# Mutating a minibinder against a BrnT family toxin

A single tryptophan stands out at this site on a bacterial BrnT family toxin, set in a β-strand with loops and an acidic stretch of helix nearby. The binder is a 74-residue miniprotein.

Target sequence: MNFEWDEAKNRANIKKHGVSCNEAATIFADKNILSLPDEEHSEAEERWVSVGISKTLKVLFVAHLSLTPQNGGTIRIFSARKAEPDEERDYAASAVTPENRTA

Starting binder: MERLARKIKETKFNLTVFIDYARNMIQAEGEIPSDPAEMYREIKRLAREEGFKARVYMRFEGDGIRVFVIILPQ

Co-folded model of the target and the binder:
Amino acid sequence: MNFEWDEAKNRANIKKHGVSCNEAATIFADKNILSLPDEEHSEAEERWVSVGISKTLKVLFVAHLSLTPQNGGTIRIFSARKAEPDEERDYAASAVTPENRTA
Amino acid sequence: MERLARKIKETKFNLTVFIDYARNMIQAEGEIPSDPAEMYREIKRLAREEGFKARVYMRFEGDGIRVFVIILPQ
């Protein structure tokens, strides 16, 4: 899986939110990642938001394109921030639910 | 909470439903249906009728997509 972002947006995101796109990309290794379409920005492109835990153990909210490329493809990150308390709660709840396919 | 969980389990969307009493929420999970917008609308309608709100997420696993529903009191 490959990641890309605009470097100027990355610098702005670090300044505004304290989160780099490089760190944001690490949430996509999280098996418990939660995703949903970004209804406000899903016009001509598949814009998504995902909530997952980063390599530095932070729960992040990441806005990006391309969630389900056939072979992992490329994910383009637009912005990232720490998850808000309700987003973190939803993530934590889903992470505690055991994989229902464990049978 | 139990009534709503039962209603969700009875839908055609074949969801596995769990009540998390510690978090005061209902969780539901299953494979993405052929018409996800229909599921989204029906789940939100059922939740609203009982005084709850629902959030529907997707989780990508290999080449498959699962839906994940979190339902909480308003």

Every structure and binding outcome here comes from computation, and none has been measured. Each variant is compared with the baseline, the best design so far, and its mutations are carried forward only if it improves on that design.

## The binder's third strand and second helix

Q: Is predicted binding to the target worse or better with Y57->R?

A: Worse. This mutation replaces an aromatic ring on the binder's third strand with a flexible positive side chain. Neither the starting design nor the variant settles into a reliable position on the target, so contacts cannot explain the decline.

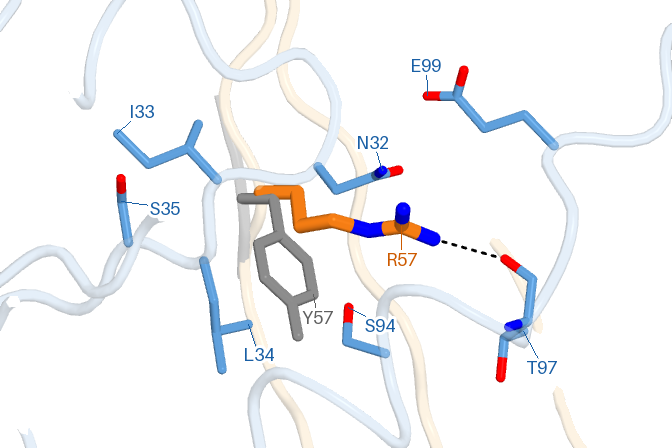
Y57->R near target L34, S35 and S94, with the old binder laid onto the new pose, the old side chain gray, the new one orange and target residues blue. These views use one predicted model apiece and draw its polar contacts as dashes; the discussion ignores those that don't recur across predictions.

Q: Is F60->Q expected to harm or help the complex?

A: Neither; it is roughly neutral. Polar glutamine replaces a hydrophobic ring farther along the same strand. Both placements are uncertain, so this says little about what a docked binder needs here.

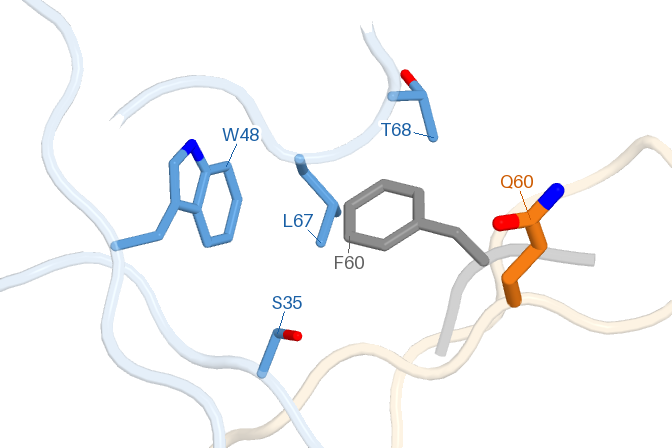
F60->Q with target S35, W48, L67 and T68.

Q: Relative to the baseline, is the A37->K + Y40->H variant modelled as a tighter or a looser binder?

A: Tighter, by prediction, and it becomes the baseline. The binder now takes up a definite position. Yet on its second helix, K37 finds no lasting partner and H40 only grazes target E39. Added positive charge may suit this acidic neighbourhood, but such sparse contacts hardly explain the gain, and neither mutation can be credited alone.

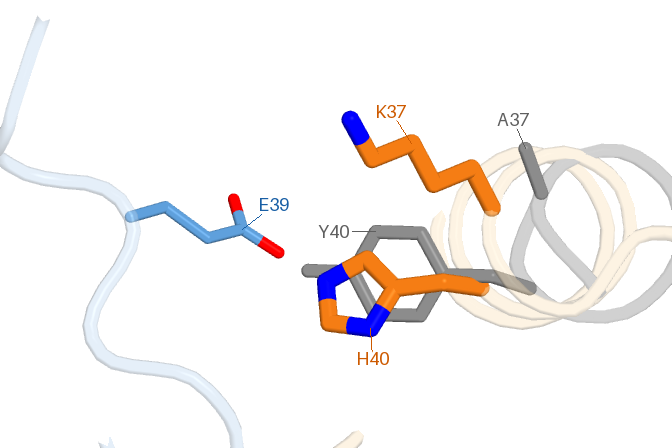
A37->K + Y40->H with target E39.

## Along the target's strand

Q: Is complex formation predicted to be favoured or disfavoured by M58->L + R59->L?

A: Disfavoured. In the baseline, binder M58 rests against target W48 and forms a backbone-to-backbone hydrogen bond with target S35, as paired strands do. Binder R59 hydrogen-bonds to the backbone of target N32, I33 and S94. The variant has no dependable placement. Leucine's side chain cannot donate hydrogen bonds, which makes position 59 the likelier cause, though both changed together.

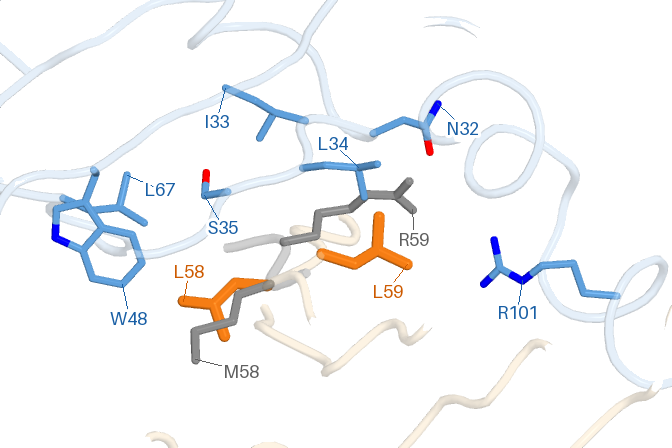
M58->L + R59->L with target N32, I33, S35 and W48.

Q: What consequence does Y57->E + F60->A have for computed binding?

A: Predicted binding becomes much weaker. Binder Y57 lies against target L34, L36 and D90 and hydrogen-bonds to D90, while binder F60 covers target L67 and T68. After the mutations, the docking is uncertain. Glutamate would put a negative charge beside an aspartate, and alanine would remove most of a hydrophobic contact; either could contribute.

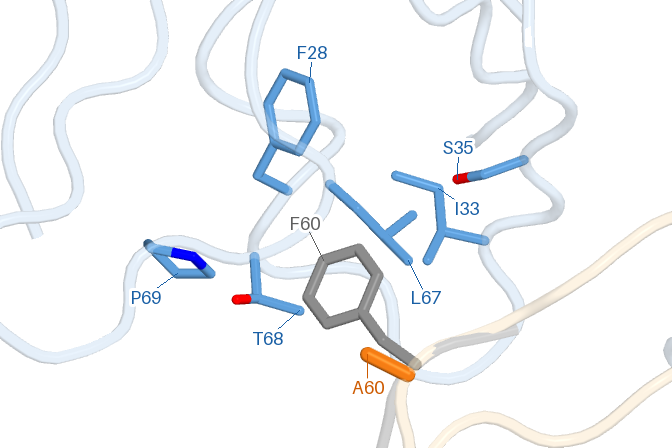
Y57->E + F60->A, showing position 60 with target S35, L67 and T68 and the variant laid onto the earlier design's pose.

## Around the target's P98 and W48

Q: Is the F18->R + V56->I version predicted to be a better binder than the baseline?

A: No, they are computed to be on par. F18, on the binder's first strand, leans on target P98, whereas R18 holds no consistent contact. On the third strand, I56 only brushes target L36, as valine does. Both positions appear peripheral.

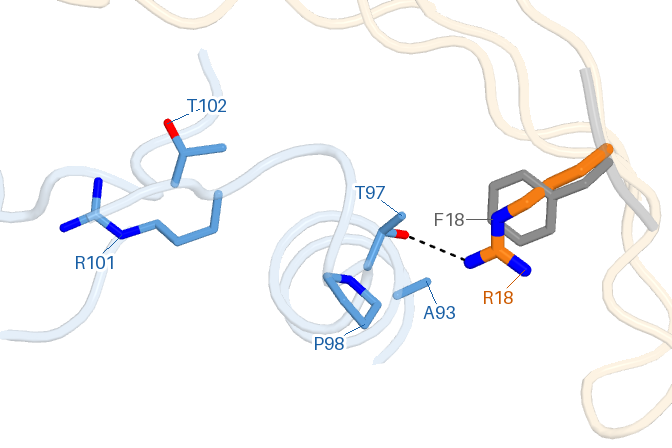
F18->R + V56->I, showing position 18 with target T97, P98 and R101.

Q: Is predicted binding worse or better with F18->Y + M58->F?

A: Neither; it is about unchanged. Binder Y18 rests on target R101 instead of P98. Binder F58 keeps the backbone bond to target S35 and lies against both P37 and W48. There seems to be room for a ring here, but the wider contact brings no evident benefit.

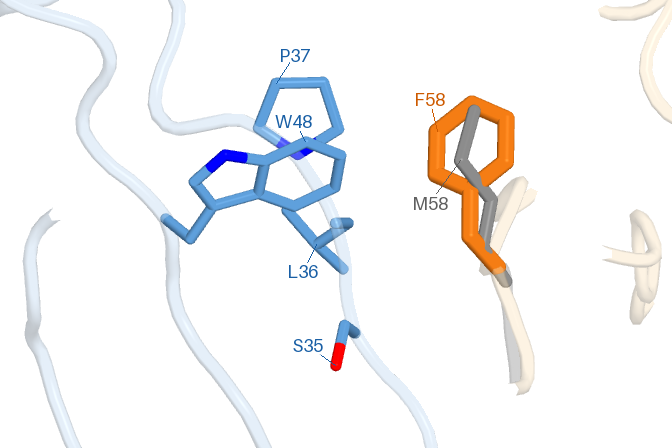
F18->Y + M58->F, showing position 58 with target S35, P37 and W48.

Q: Is F18->W + M58->V harmful or helpful to the modelled complex?

A: Neither; it is roughly neutral. Binder W18 also moves from target P98 to R101. The smaller V58 retains the backbone bond and the contact with target W48, and both it and binder Y57 now nestle against target S35. Position 58 apparently accepts hydrophobic side chains of quite different sizes, perhaps because its hydrogen bond uses the main chain.

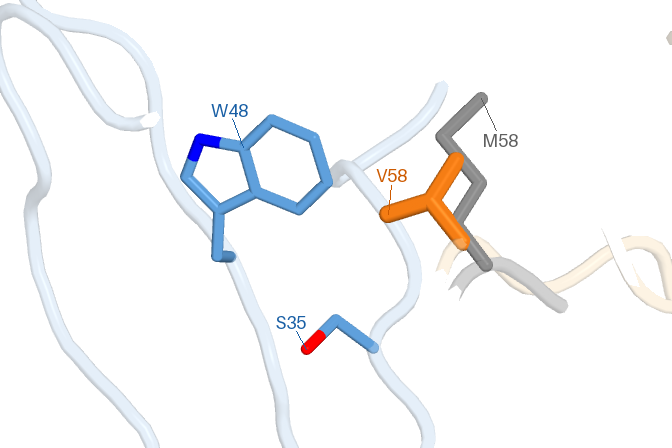
F18->W + M58->V, showing position 58 with target S35 and W48.

## From the target's L67 to its N32

Q: Relative to the baseline, is the F60->M variant expected to bind more tightly or more loosely?

A: Neither; predicted affinity roughly matches. Binder M60 keeps the contact with target T68 but gives up L67, and binder F18 loses touch with target P98. A flexible hydrophobic side chain seems an adequate substitute for the ring.

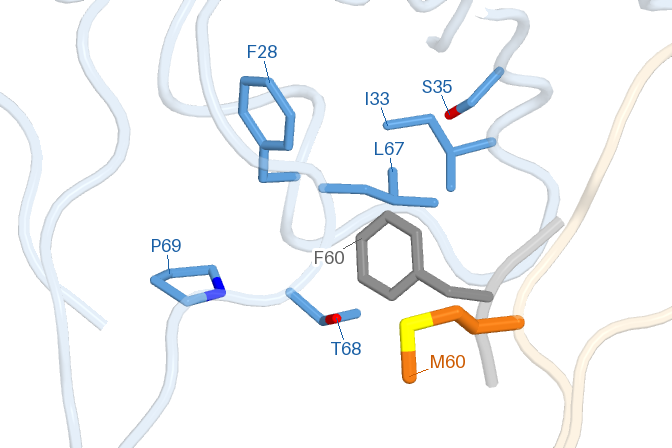
F60->M with target S35, L67, T68 and P69.

Q: Is computed complex formation favoured or disfavoured by M58->E + R59->Y?

A: Disfavoured. The binder no longer docks convincingly. Glutamate brings a charge to the spot where methionine meets target W48, and tyrosine is poorly shaped to reproduce arginine's bonds to target N32, I33 and S94. Both are plausible costs, and this variant cannot separate them.

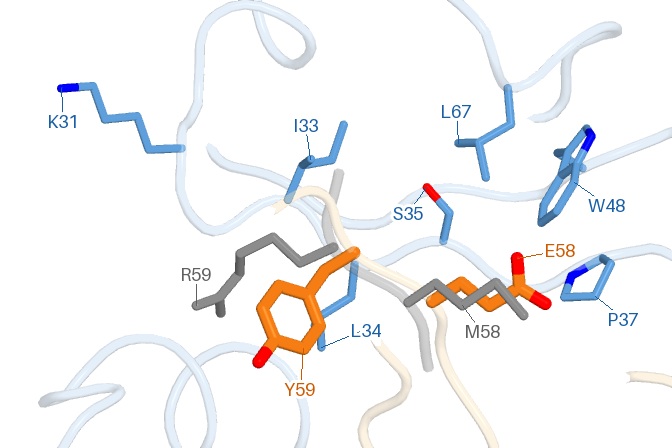
M58->E + R59->Y with target I33, S35, P37 and W48.

Q: What does F18->H + Y57->F do to predicted binding?

A: Binding is predicted to weaken. The variant has no trustworthy position, leaving the baseline's contacts from F18 to target P98 and from Y57 to target L34, L36 and D90 in doubt. Phenylalanine keeps the ring at 57 but lacks the hydroxyl that bonds to D90. Since position 18 has tolerated other changes, that hydroxyl is the main suspect, although H18 is not tested alone.

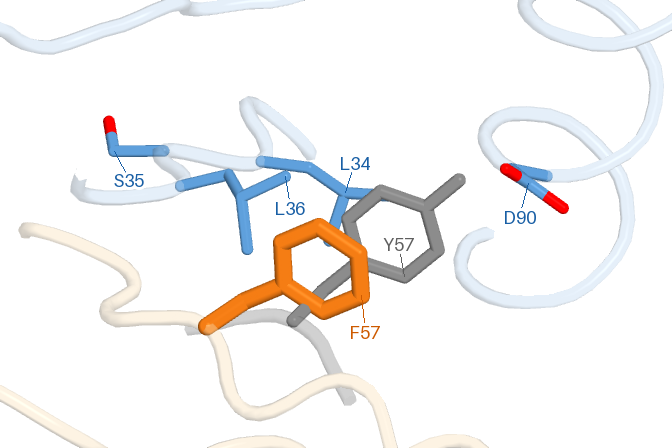
F18->H + Y57->F, showing position 57 with target L34, L36 and D90.

Q: Does F18->Y + R59->H make a better binder than the baseline in the model?

A: No, it is predicted to be a poorer one, with no settled placement. Binder Y18 has already appeared in a neutral variant, which points toward position 59. Histidine can hydrogen-bond, but it is shorter than arginine and mostly uncharged, so it probably cannot bridge the backbone of target N32, I33 and S94.

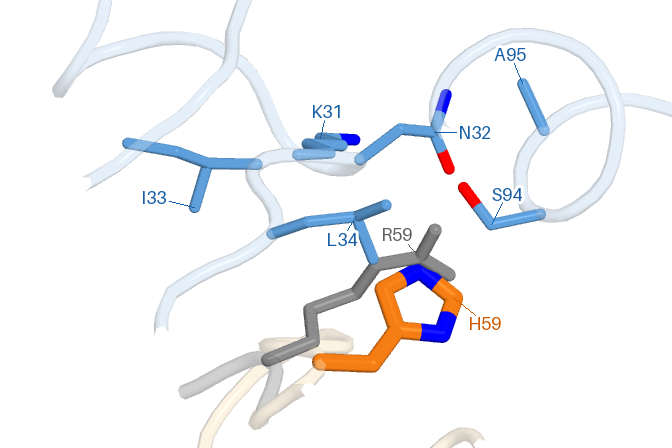
F18->Y + R59->H, showing position 59 with target N32, I33 and S94.

## The target's helix end and neighbouring loops

Q: Is predicted binding worse or better with E29->R?

A: Much better, and this becomes the baseline. On the binder's second strand, E29 simply rests against target P98. R29 instead hydrogen-bonds to the backbone of target A93 and V96, where a helix gives way to a loop. Helix ends expose carbonyl oxygens, which suit a positive donor and probably explain the gain. Binder R59 also adjusts, settling against target I33 and releasing the backbone of S94.

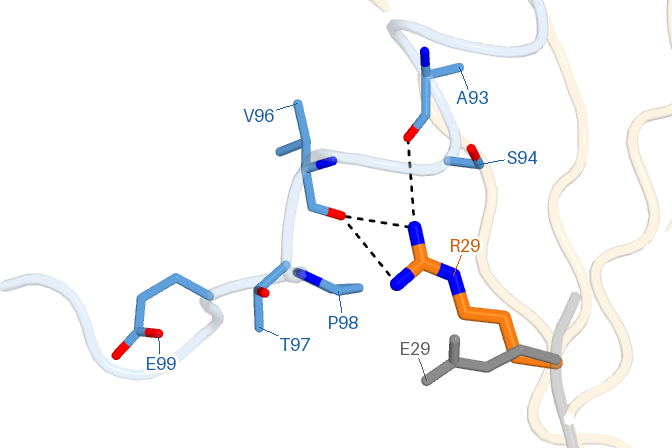
E29->R with target A93, V96, P98 and E99.

Q: Is R29->E + M58->Q expected to harm or help the complex?

A: It is predicted to be very harmful. Binder E29 forms a salt bridge with target R101, but the bonds to A93 and V96 disappear, as does binder F18's contact with target P98. Binder Q58 retains the backbone bond to target S35 and the contact with W48 while losing P37. Undoing the previous gain could account for the drop despite the new salt bridge, so glutamine's share is unclear.

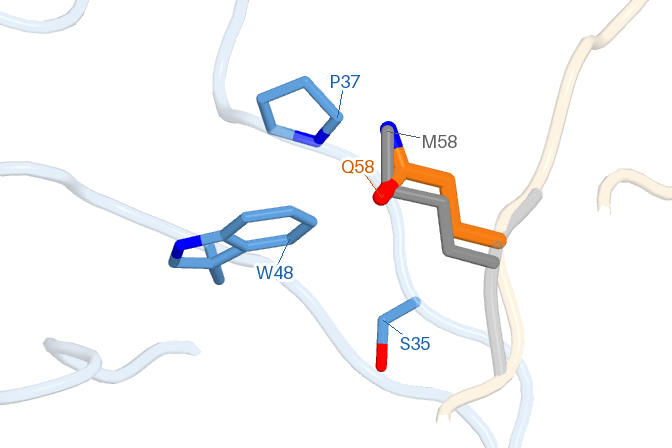
R29->E + M58->Q, showing position 58 with target S35, P37 and W48.

Q: Relative to the baseline, is the R59->F + F60->Y variant a tighter or a looser binder by prediction?

A: It is modelled as far looser, and its position becomes unreliable. Phenylalanine cannot replace binder R59's hydrogen bonds to the backbone of target N32 and I33. Tyrosine adds a hydroxyl where binder F60 now sits among the hydrophobic target residues W48, L67 and P69. The loss of arginine fits the earlier declines, but Y60 may contribute too.

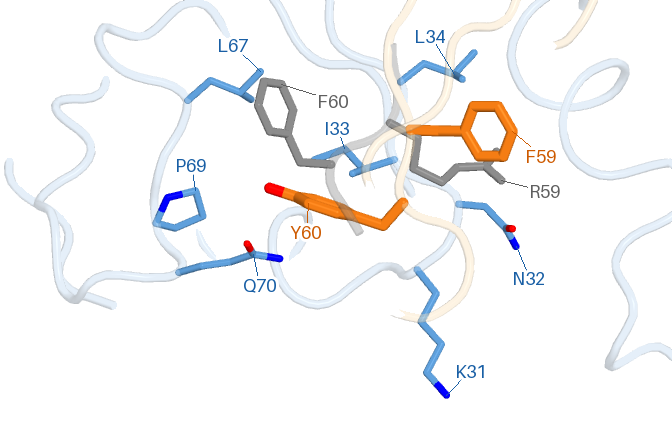
R59->F + F60->Y with target N32, I33, L67 and P69.

Q: Is complex formation computed to be favoured or disfavoured by R23->P + L72->K?

A: Strongly favoured, and both mutations are kept. Both lie in binder loops. P23 rests on target A93 as arginine did, and may stiffen its loop. L72 scarcely reaches target R89 and D90, whereas K72 forms a salt bridge with D90, a natural match for this acidic helix.

The binder also shifts. Its R29 trades the backbone bonds for a salt bridge with target E99, its Q27 bonds to the backbone of target V96, its K37 meets target P37, and its M25 leaves target R89. The gain cannot be assigned to either mutation alone.

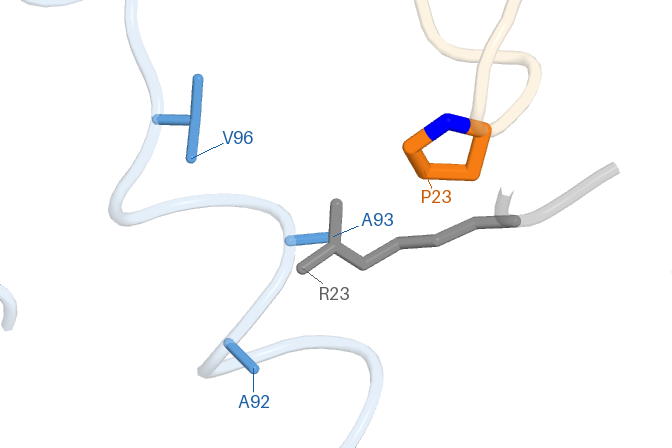
R23->P + L72->K, showing position 23 with target A92, A93 and V96.

## The whole interface

The best design carries R23->P + E29->R + A37->K + Y40->H + L72->K. It is predicted to bind far better than the start, with a well-defined interface.

Final binder: MERLARKIKETKFNLTVFIDYAPNMIQARGEIPSDPKEMHREIKRLAREEGFKARVYMRFEGDGIRVFVIIKPQ

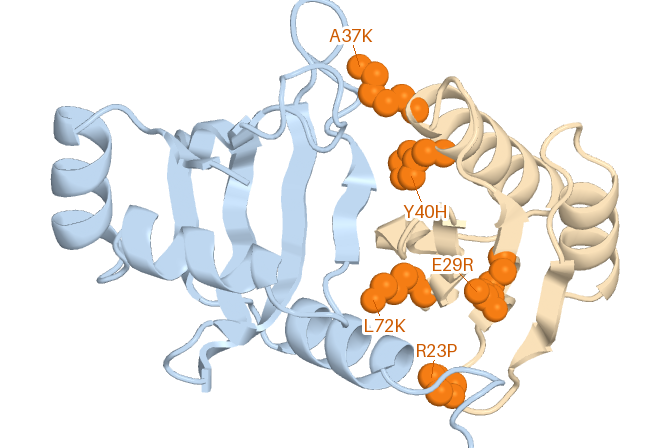
The final complex, with the target pale blue, the binder pale orange and the side chains that differ from the start as orange spheres.

The predictions favour a binder whose third strand pairs with the target at S35. Binder position 57 suits tyrosine, with its ring on target L34 and L36 and its hydroxyl on D90. Position 59 suits arginine, reaching the backbone of target N32, I33 and S94. Positions 58 and 60 accept several hydrophobic side chains near target W48 and L67, and position 18 appears permissive.

Around that core, the models favour positive side chains facing the target's acids. Binder R29 pairs with target E99, and binder K72 with target D90. The binder's original arginines extend the pattern, though none of these is tested: R55 meets target D86 and D90, R41 meets E39, and R66 meets E99.

The changes to avoid, on these predictions, are glutamate at binder position 29 and replacement of Y57 or R59. Every variant that alters either of those two residues fares worse, although nearly all carry a second mutation.